User: The target is a bacterial stress-response A/B barrel domain-containing protein.

Target sequence: MFRHVVMFWWKPGVSDAQIAAVSTGLASLPGQIGEIQRYEHGSDLGVGGDNADYVLLADFKNFDEWHIYATHEAHVEVLETSIRPILERIERIQYDVT

Starting nanobody, numbered sequentially along the chain: QVQLVESGGGLVQAGGSLRLSCAASRSIDSSKVLGWYRQAPGKQRELVADIYKNGRAFYADSVKGRFTIARDNAKNTAYLQMNSLKPEDTAVYYCNARSEDGLEPELWGQGTQVTVSS

Predicted structure:
Amino acid sequence: MFRHVVMFWWKPGVSDAQIAAVSTGLASLPGQIGEIQRYEHGSDLGVGGDNADYVLLADFKNFDEWHIYATHEAHVEVLETSIRPILERIERIQYDVT
Amino acid sequence: QVQLVESGGGLVQAGGSLRLSCAASRSIDSSKVLGWYRQAPGKQRELVADIYKNGRAFYADSVKGRFTIARDNAKNTAYLQMNSLKPEDTAVYYCNARSEDGLEPELWGQGTQVTVSS
Repeated sequence: MFRHVVMFWWKPGVSDAQIAAVSTGLASLPGQIGEIQRYEHGSDLGVGGDNADYVLLADFKNFDEWHIYATHEAHVEVLETSIRPILERIERIQYDVT
Repeated sequence: QVQLVESGGGLVQAGGSLRLSCAASRSIDSSKVLGWYRQAPGKQRELVADIYKNGRAFYADSVKGRFTIARDNAKNTAYLQMNSLKPEDTAVYYCNARSEDGLEPELWGQGTQVTVSS
């Protein structure tokens, strides 16, 4: 299983409505992108002061199916309209889960 | 500014081979994804192949087993080896460089024509 994990930091002054738009956009993707095996996302709980603001965890069968997701028009739409306008910093990792 | 320049296009008979090159004017950041796209007349531009910094590559189904993408970071160059060419491979081929995080504009070459005669 190919696992993709992304952590986001939002720009200062981002509203709850803007973050809700991210969650809504991401939640729509499993119904449009059949390659998605697992898709979990949400805001940080605020336990740690230096944590990321938001996380996405996604699983795919292999690299090729992750690549289809990464370049899929529906995913790119969410990135361009909801995420990029409010994004300060992004960090990501991919690894194999047996 | 980094500029991408394609070469190696031309006319070839079906079953033949071509090797496309994409030279960058400066070092390509190893974190950038290098790719080849193509556009036939009256069709939308489509991804042909991408190659990631670790050498992992993605291929469109229509070219799997026939095309090979490679990168040489020391020469600031990406290559597309195209074998067993078919008339449907006729298109303008564009080199592309993009960031994985989507925060920077993509870089595009001007394109090189590939024509495969039946």

Model: Every structure and binding outcome here is predicted rather than measured.

User: What happens with Arg98→Ile and Leu103→Asp in the nanobody?

Model: This mutant is predicted to bind worse, so the starting design remains the incumbent. Originally, Arg98 grazes target His67 and Thr71, while Leu103, also in CDR3, grazes target Leu87 and Ile90. The mutant has no reliable pose, so its contacts cannot explain the decline.

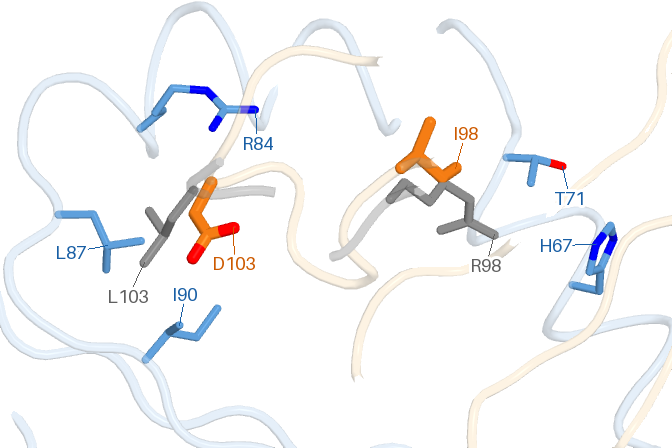
Arg98→Ile and Leu103→Asp near target His67, Thr71, Leu87 and Ile90, with old side chains gray, new ones orange and target residues blue. These views use one predicted model apiece and draw its polar contacts as dashes; the description keeps to bonds found in a majority of the models.

User: What about Ala57→Leu in CDR2 with Asp101→Lys in CDR3?

Model: The pair is computed to be unfavorable and is dropped. In the incumbent, Ala57 lightly touches target Phe63 and Asp64, and Asp101 rests against target Ile90. Added bulk or reversed charge could be responsible, but the mutant cannot be placed with confidence.

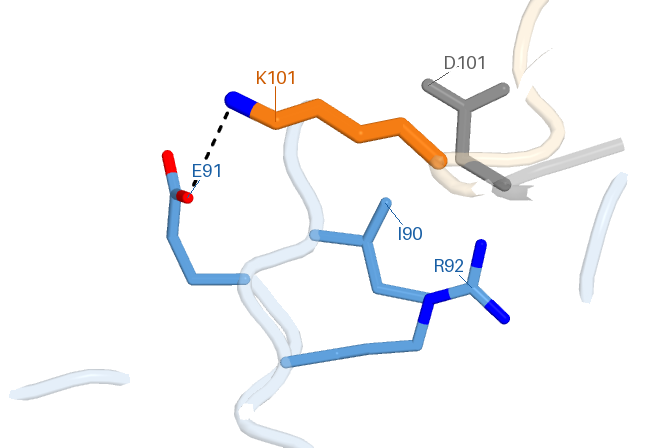
Asp101→Lys beside target Ile90, Glu91 and Arg92.

User: And Glu100→Gln alone, in CDR3?

Model: It is predicted to bind far better and becomes the incumbent. Glu100 forms a salt bridge with target Arg92, whereas glutamine lies against that arginine and hydrogen-bonds to target Gln94. Its neutral amide can both donate and accept hydrogen bonds, which may suit this strand. Elsewhere, binder Leu103 gains a backbone hydrogen bond to target Arg84, and framework Lys64 loses its salt bridge to target Asp64.

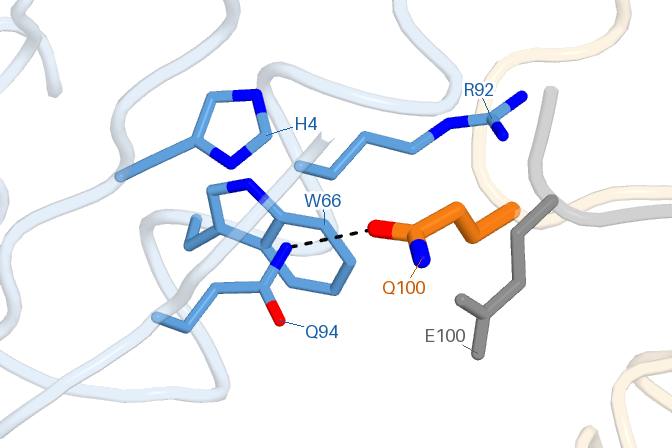
Glu100→Gln with target His4, Trp66, Arg92 and Gln94.

User: How does Gln100→Glu with Leu103→Gln fare?

Model: It is predicted to be very damaging, so the incumbent stays. Glu100 recovers the salt bridge to target Arg92 but loses the bond to Gln94. Leu103 packs against target Leu79 and Arg84, while Gln103 only skims Arg84 and Leu87 and lacks the backbone bond. Both losses may matter, despite added contacts with target Ile68 and Ile90 elsewhere.

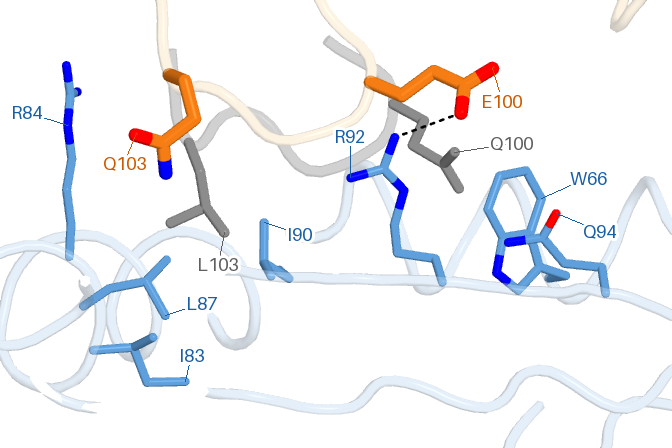
Gln100→Glu and Leu103→Gln with target Arg84, Leu87, Arg92 and Gln94.

User: What does Arg56→Leu in CDR2 do alongside Leu103→Tyr?

Model: The mutant is predicted to bind worse and is set aside. Either residue at 56 leans on target Phe63. Tyr103 keeps the backbone bond to target Arg84 and reaches a hydrophobic patch of Phe8, Leu79, Ile83, Leu87 and Ile90. That broader packing offers no clear reason for the result.

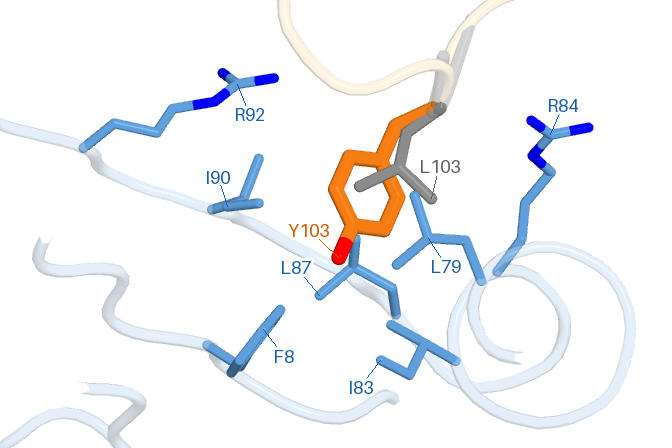
Leu103→Tyr among target Phe8, Leu79, Ile83, Leu87 and Ile90.

User: What about Phe58→Ala in CDR2 with Gly102→Tyr in CDR3?

Model: Together they are predicted to be advantageous, and both enter the incumbent. Ala58 retains phenylalanine's contact with target His67 but gives up Asp64. Tyr102 preserves glycine's backbone bond to target Arg84 and adds packing against Val76. Covering that hydrophobic helix residue may help, though neither replacement can be credited alone.

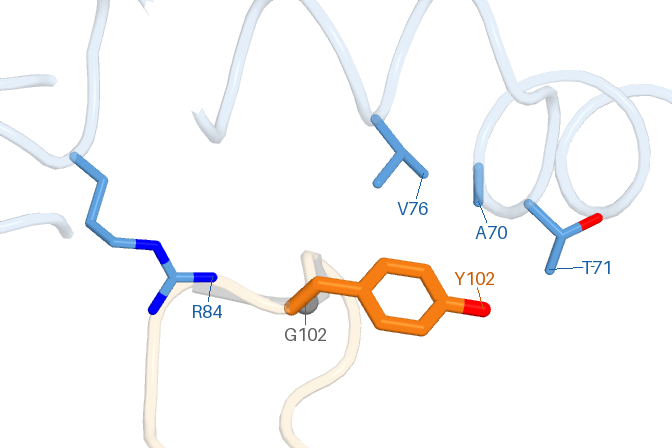
Gly102→Tyr with target Ala70, Thr71, Val76 and Arg84.

User: And Tyr52→Phe with Ala57→Pro, both in CDR2?

Model: These are computed to be unfavorable, and neither is kept. Like tyrosine, Phe52 sits against target Phe63, Trp66 and His67, while Pro57 brushes only Phe63. Binder Tyr102 gains contact with target Thr71, but binder Asp50 stops packing against His67. The missing hydroxyl or proline's backbone constraint might shift the loop.

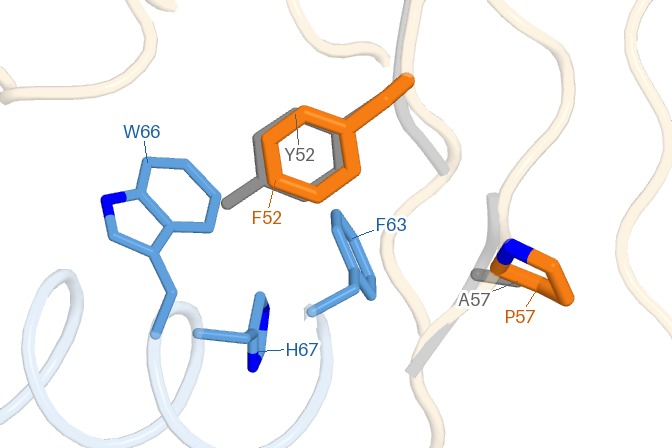
Tyr52→Phe and Ala57→Pro near target Phe63, Trp66 and His67.

User: What if Tyr52→Phe comes with Ser99→Ile in CDR3?

Model: That mutant is predicted to bind far worse and is discarded. The incumbent's Tyr52 meets the target's aromatic cluster, while Ser99 hardly reaches target Arg92. A branched side chain might disturb CDR3, but there is no dependable pose to support that idea.

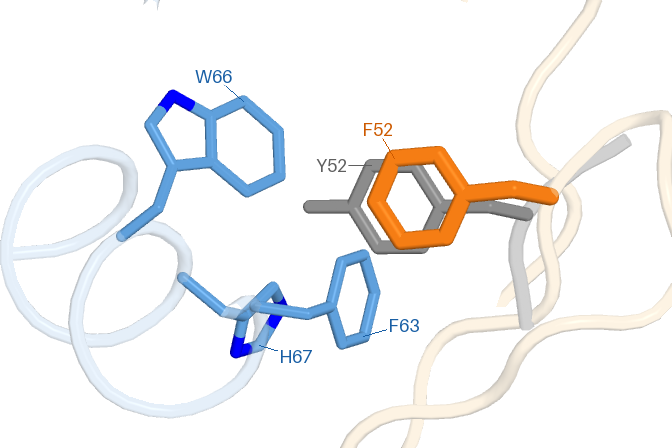
Tyr52→Phe beside target Phe63, Trp66 and His67.

User: How about Arg98→His with Leu103→Tyr?

Model: The combination is computed to be highly unfavorable, leaving the incumbent unchanged. His98 loses arginine's faint target contacts. Tyr103 holds the backbone bond, but its packing moves from target Leu79 and Arg84 to Leu87 and Ile90, and binder Tyr102 picks up target Thr71. Leucine may fit better here, although both Tyr103 mutants carry another replacement.

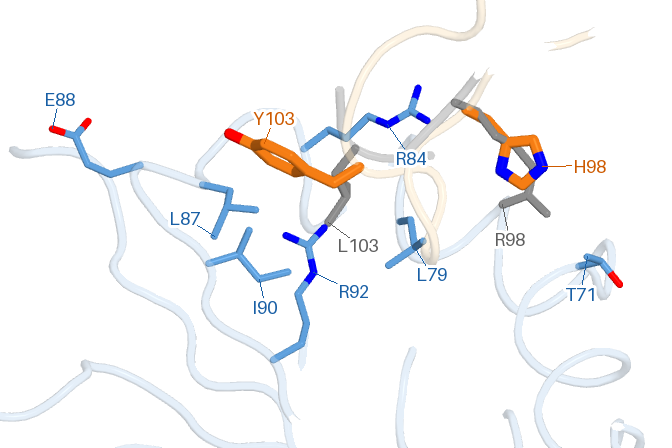
Arg98→His and Leu103→Tyr with target Thr71, Leu79, Arg84, Leu87 and Ile90.

User: What comes of Ala58→Thr and Tyr102→Trp?

Model: They are predicted to be damaging and are not carried forward. Thr58 adds contact with target Phe63 and a hydrogen bond to His67. Trp102 keeps tyrosine's interactions and extends to target Ala70 and Thr71. These extra contacts leave the decline unexplained.

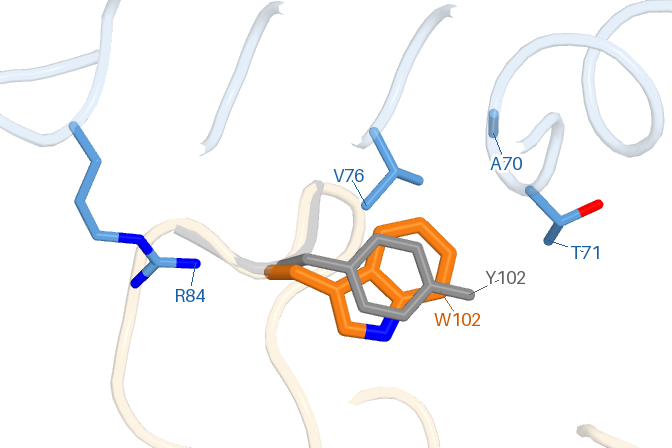
Tyr102→Trp with target Ala70, Thr71, Val76 and Arg84.

User: And Asp101→Val by itself?

Model: It is predicted to bind far worse, so aspartate stays. In the incumbent, Asp101 forms a salt bridge with target Arg92, which valine cannot supply, and the mutant finds no convincing pose. A need for negative charge here would also fit the earlier Lys101 mutant.

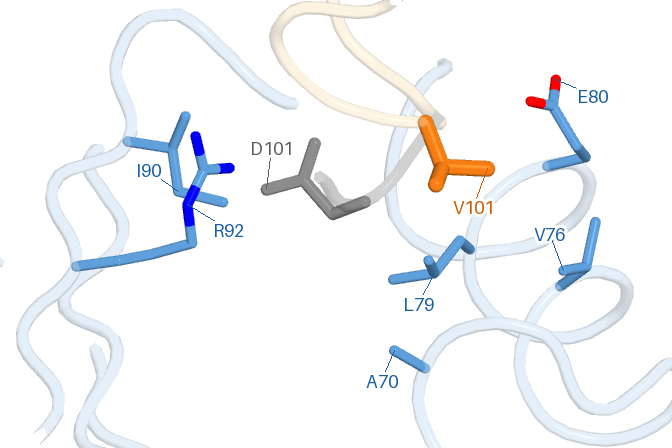
Asp101→Val with target Leu79, Glu80, Ile90 and Arg92.

User: What about Arg56→Glu with Glu104→Gly in CDR3?

Model: This pair is computed to be favorable and gives a new incumbent. Glu56 rests on target Phe63 as arginine does. Glu104 only grazes target Arg84 and Arg92, and glycine makes no consistent contact. Altered charge distribution or loop flexibility might contribute, but the contacts do not explain the gain.

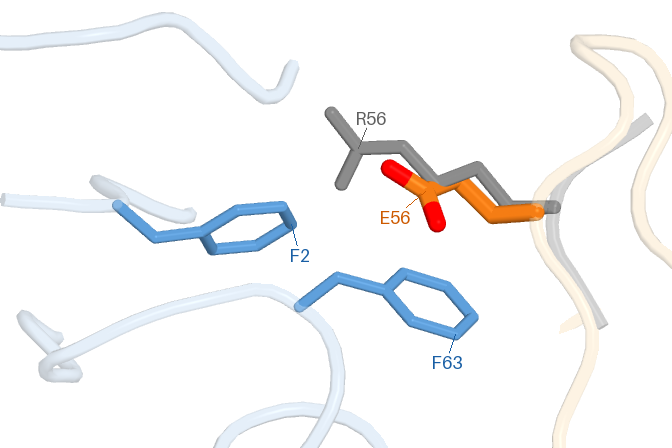
Arg56→Glu near target Phe2 and Phe63.

User: How do Asp50→Ser in CDR2 and Arg98→Leu fare?

Model: They are predicted to be severely damaging, and the incumbent holds. Asp50 packs against and hydrogen-bonds to target His67, whereas Arg98 just brushes target Thr71. Position 50 thus has more to lose, though this mutant yields no trustworthy pose and cannot separate the two.

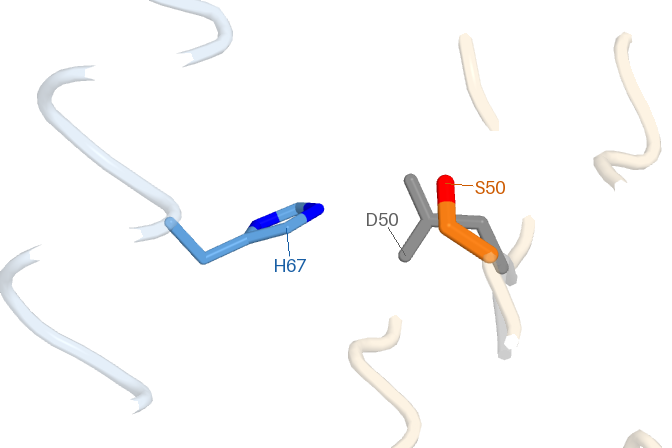
Asp50→Ser beside target His67.

User: What happens with Tyr52→Trp and Tyr102→His?

Model: The mutant is predicted to bind far worse and is dropped. Trp52 still meets target Phe63, Trp66 and His67. His102 keeps the backbone bond to target Arg84 but loses Val76. The smaller, polar ring may cover that helix poorly, and tryptophan's bulk could also carry a cost.

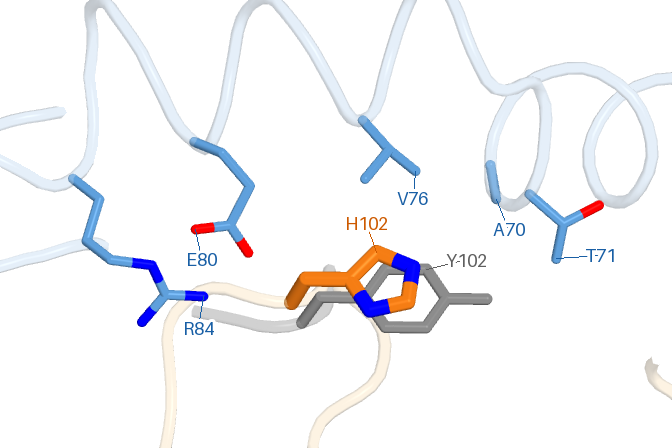
Tyr102→His with target Val76, Glu80 and Arg84.

User: And Tyr52→Lys with Ala58→Lys?

Model: This is computed to be strongly unfavorable, so neither is adopted. Tyr52 and Ala58 both contact target His67, with the tyrosine also against Phe63 and Trp66. Flexible, charged lysines plausibly match this aromatic surface poorly, although the mutant's placement is uncertain.

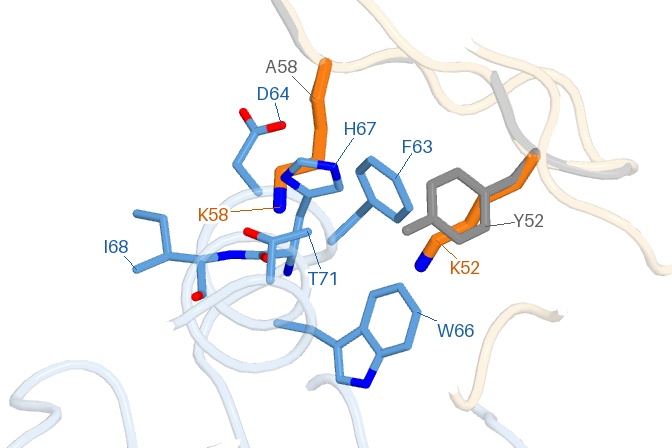
Tyr52→Lys and Ala58→Lys, laid onto the earlier design's pose, near target Phe63, Trp66 and His67.

User: What about Glu56→Met with Leu103→Asp?

Model: The pair is predicted to be very damaging and is rejected. Met56 maintains contact with target Phe63. Asp103 abandons target Leu79 and Arg84 for Ile90 and a salt bridge with Arg92, and binder positions 102 and 103 both lose their backbone bonds to Arg84. The new charge may draw CDR3 away from that helix.

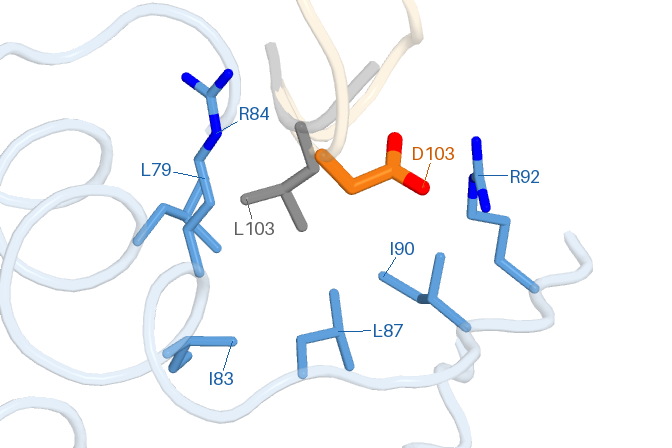
Leu103→Asp with target Leu79, Arg84, Ile90 and Arg92.

User: How does Tyr52→Arg with Leu103→Trp do?

Model: It is predicted to bind far worse, and the incumbent remains. Arginine removes the ring facing the target's aromatic cluster, while tryptophan adds bulk where leucine meets target Leu79 and Arg84. Either could spoil the fit, but no reliable pose emerges.

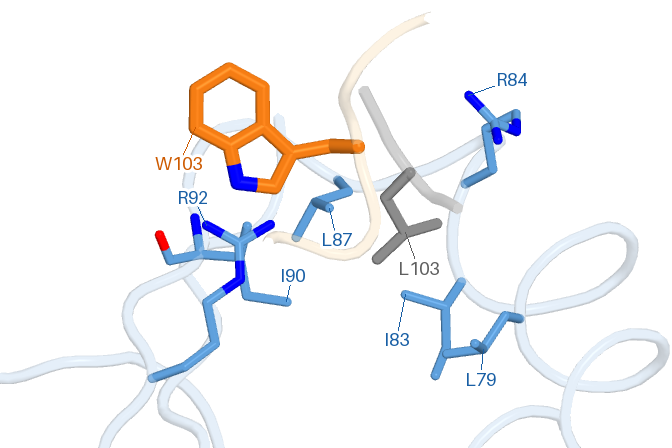
Leu103→Trp, laid onto the earlier design's pose, among target Leu79, Ile83, Arg84 and Leu87.

User: And Asp50→Ser alone?

Model: It is computed to be highly unfavorable, so Asp50 is retained. The shorter serine scarcely reaches target His67, losing both the hydrogen bond and the packing. This suggests that the carboxylate is an important partner for the histidine, and it could account for the earlier double mutant containing Ser50.

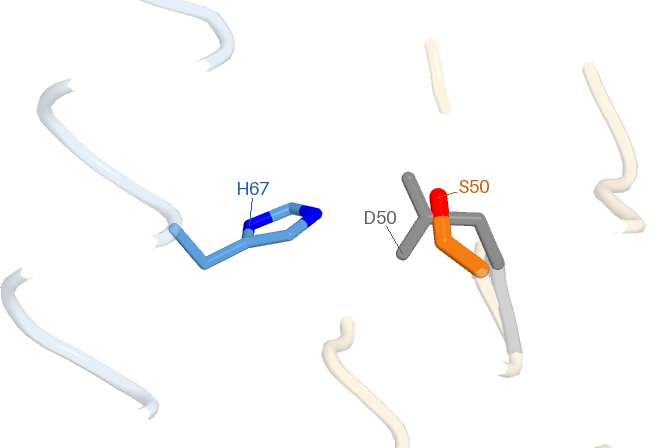
Asp50→Ser with target His67.

User: Which design comes out best overall?

Model: The incumbent carrying Arg56→Glu, Phe58→Ala, Glu100→Gln, Gly102→Tyr and Glu104→Gly. It is predicted to bind far better than the starting nanobody, with a confidently modelled interface.

Final sequence: QVQLVESGGGLVQAGGSLRLSCAASRSIDSSKVLGWYRQAPGKQRELVADIYKNGEAAYADSVKGRFTIARDNAKNTAYLQMNSLKPEDTAVYYCNARSQDYLGPELWGQGTQVTVSS

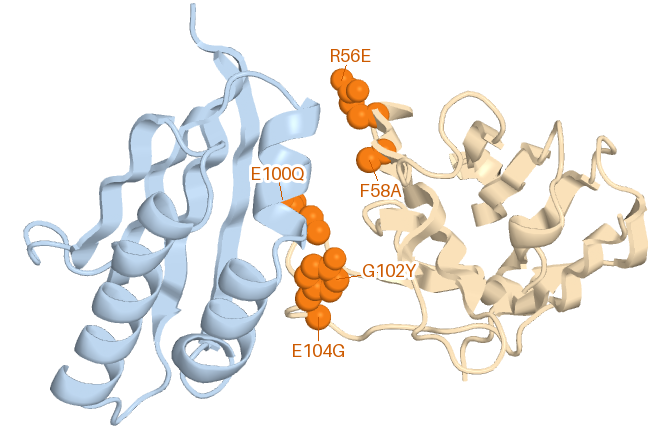
The final complex, with the target pale blue, the binder pale orange and side chains that differ from the start as orange spheres.

User: What does this target want from a binder?

Model: The predictions favor a grip shared between two loops. In CDR2, they favor aspartate at 50 to hydrogen-bond with target His67, and tyrosine at 52 against target Phe63, Trp66 and His67. Binder Glu56 and a small Ala58 flank this patch, though each arrives with another replacement.

In CDR3, they favor a neutral amide at 100 reaching target Gln94, and a carboxylate at 101 pairing with target Arg92. Tyrosine at 102 covers target Val76, leucine at 103 meets target Leu79, and both make backbone hydrogen bonds to target Arg84.

Single replacements argue most clearly against serine at 50, glutamate at 100 and valine at 101. Paired ones also caution against replacing Tyr52 or Tyr102, or putting polar, acidic or large aromatic residues at 103. Extra contacts or a new salt bridge do not by themselves ensure better predicted binding.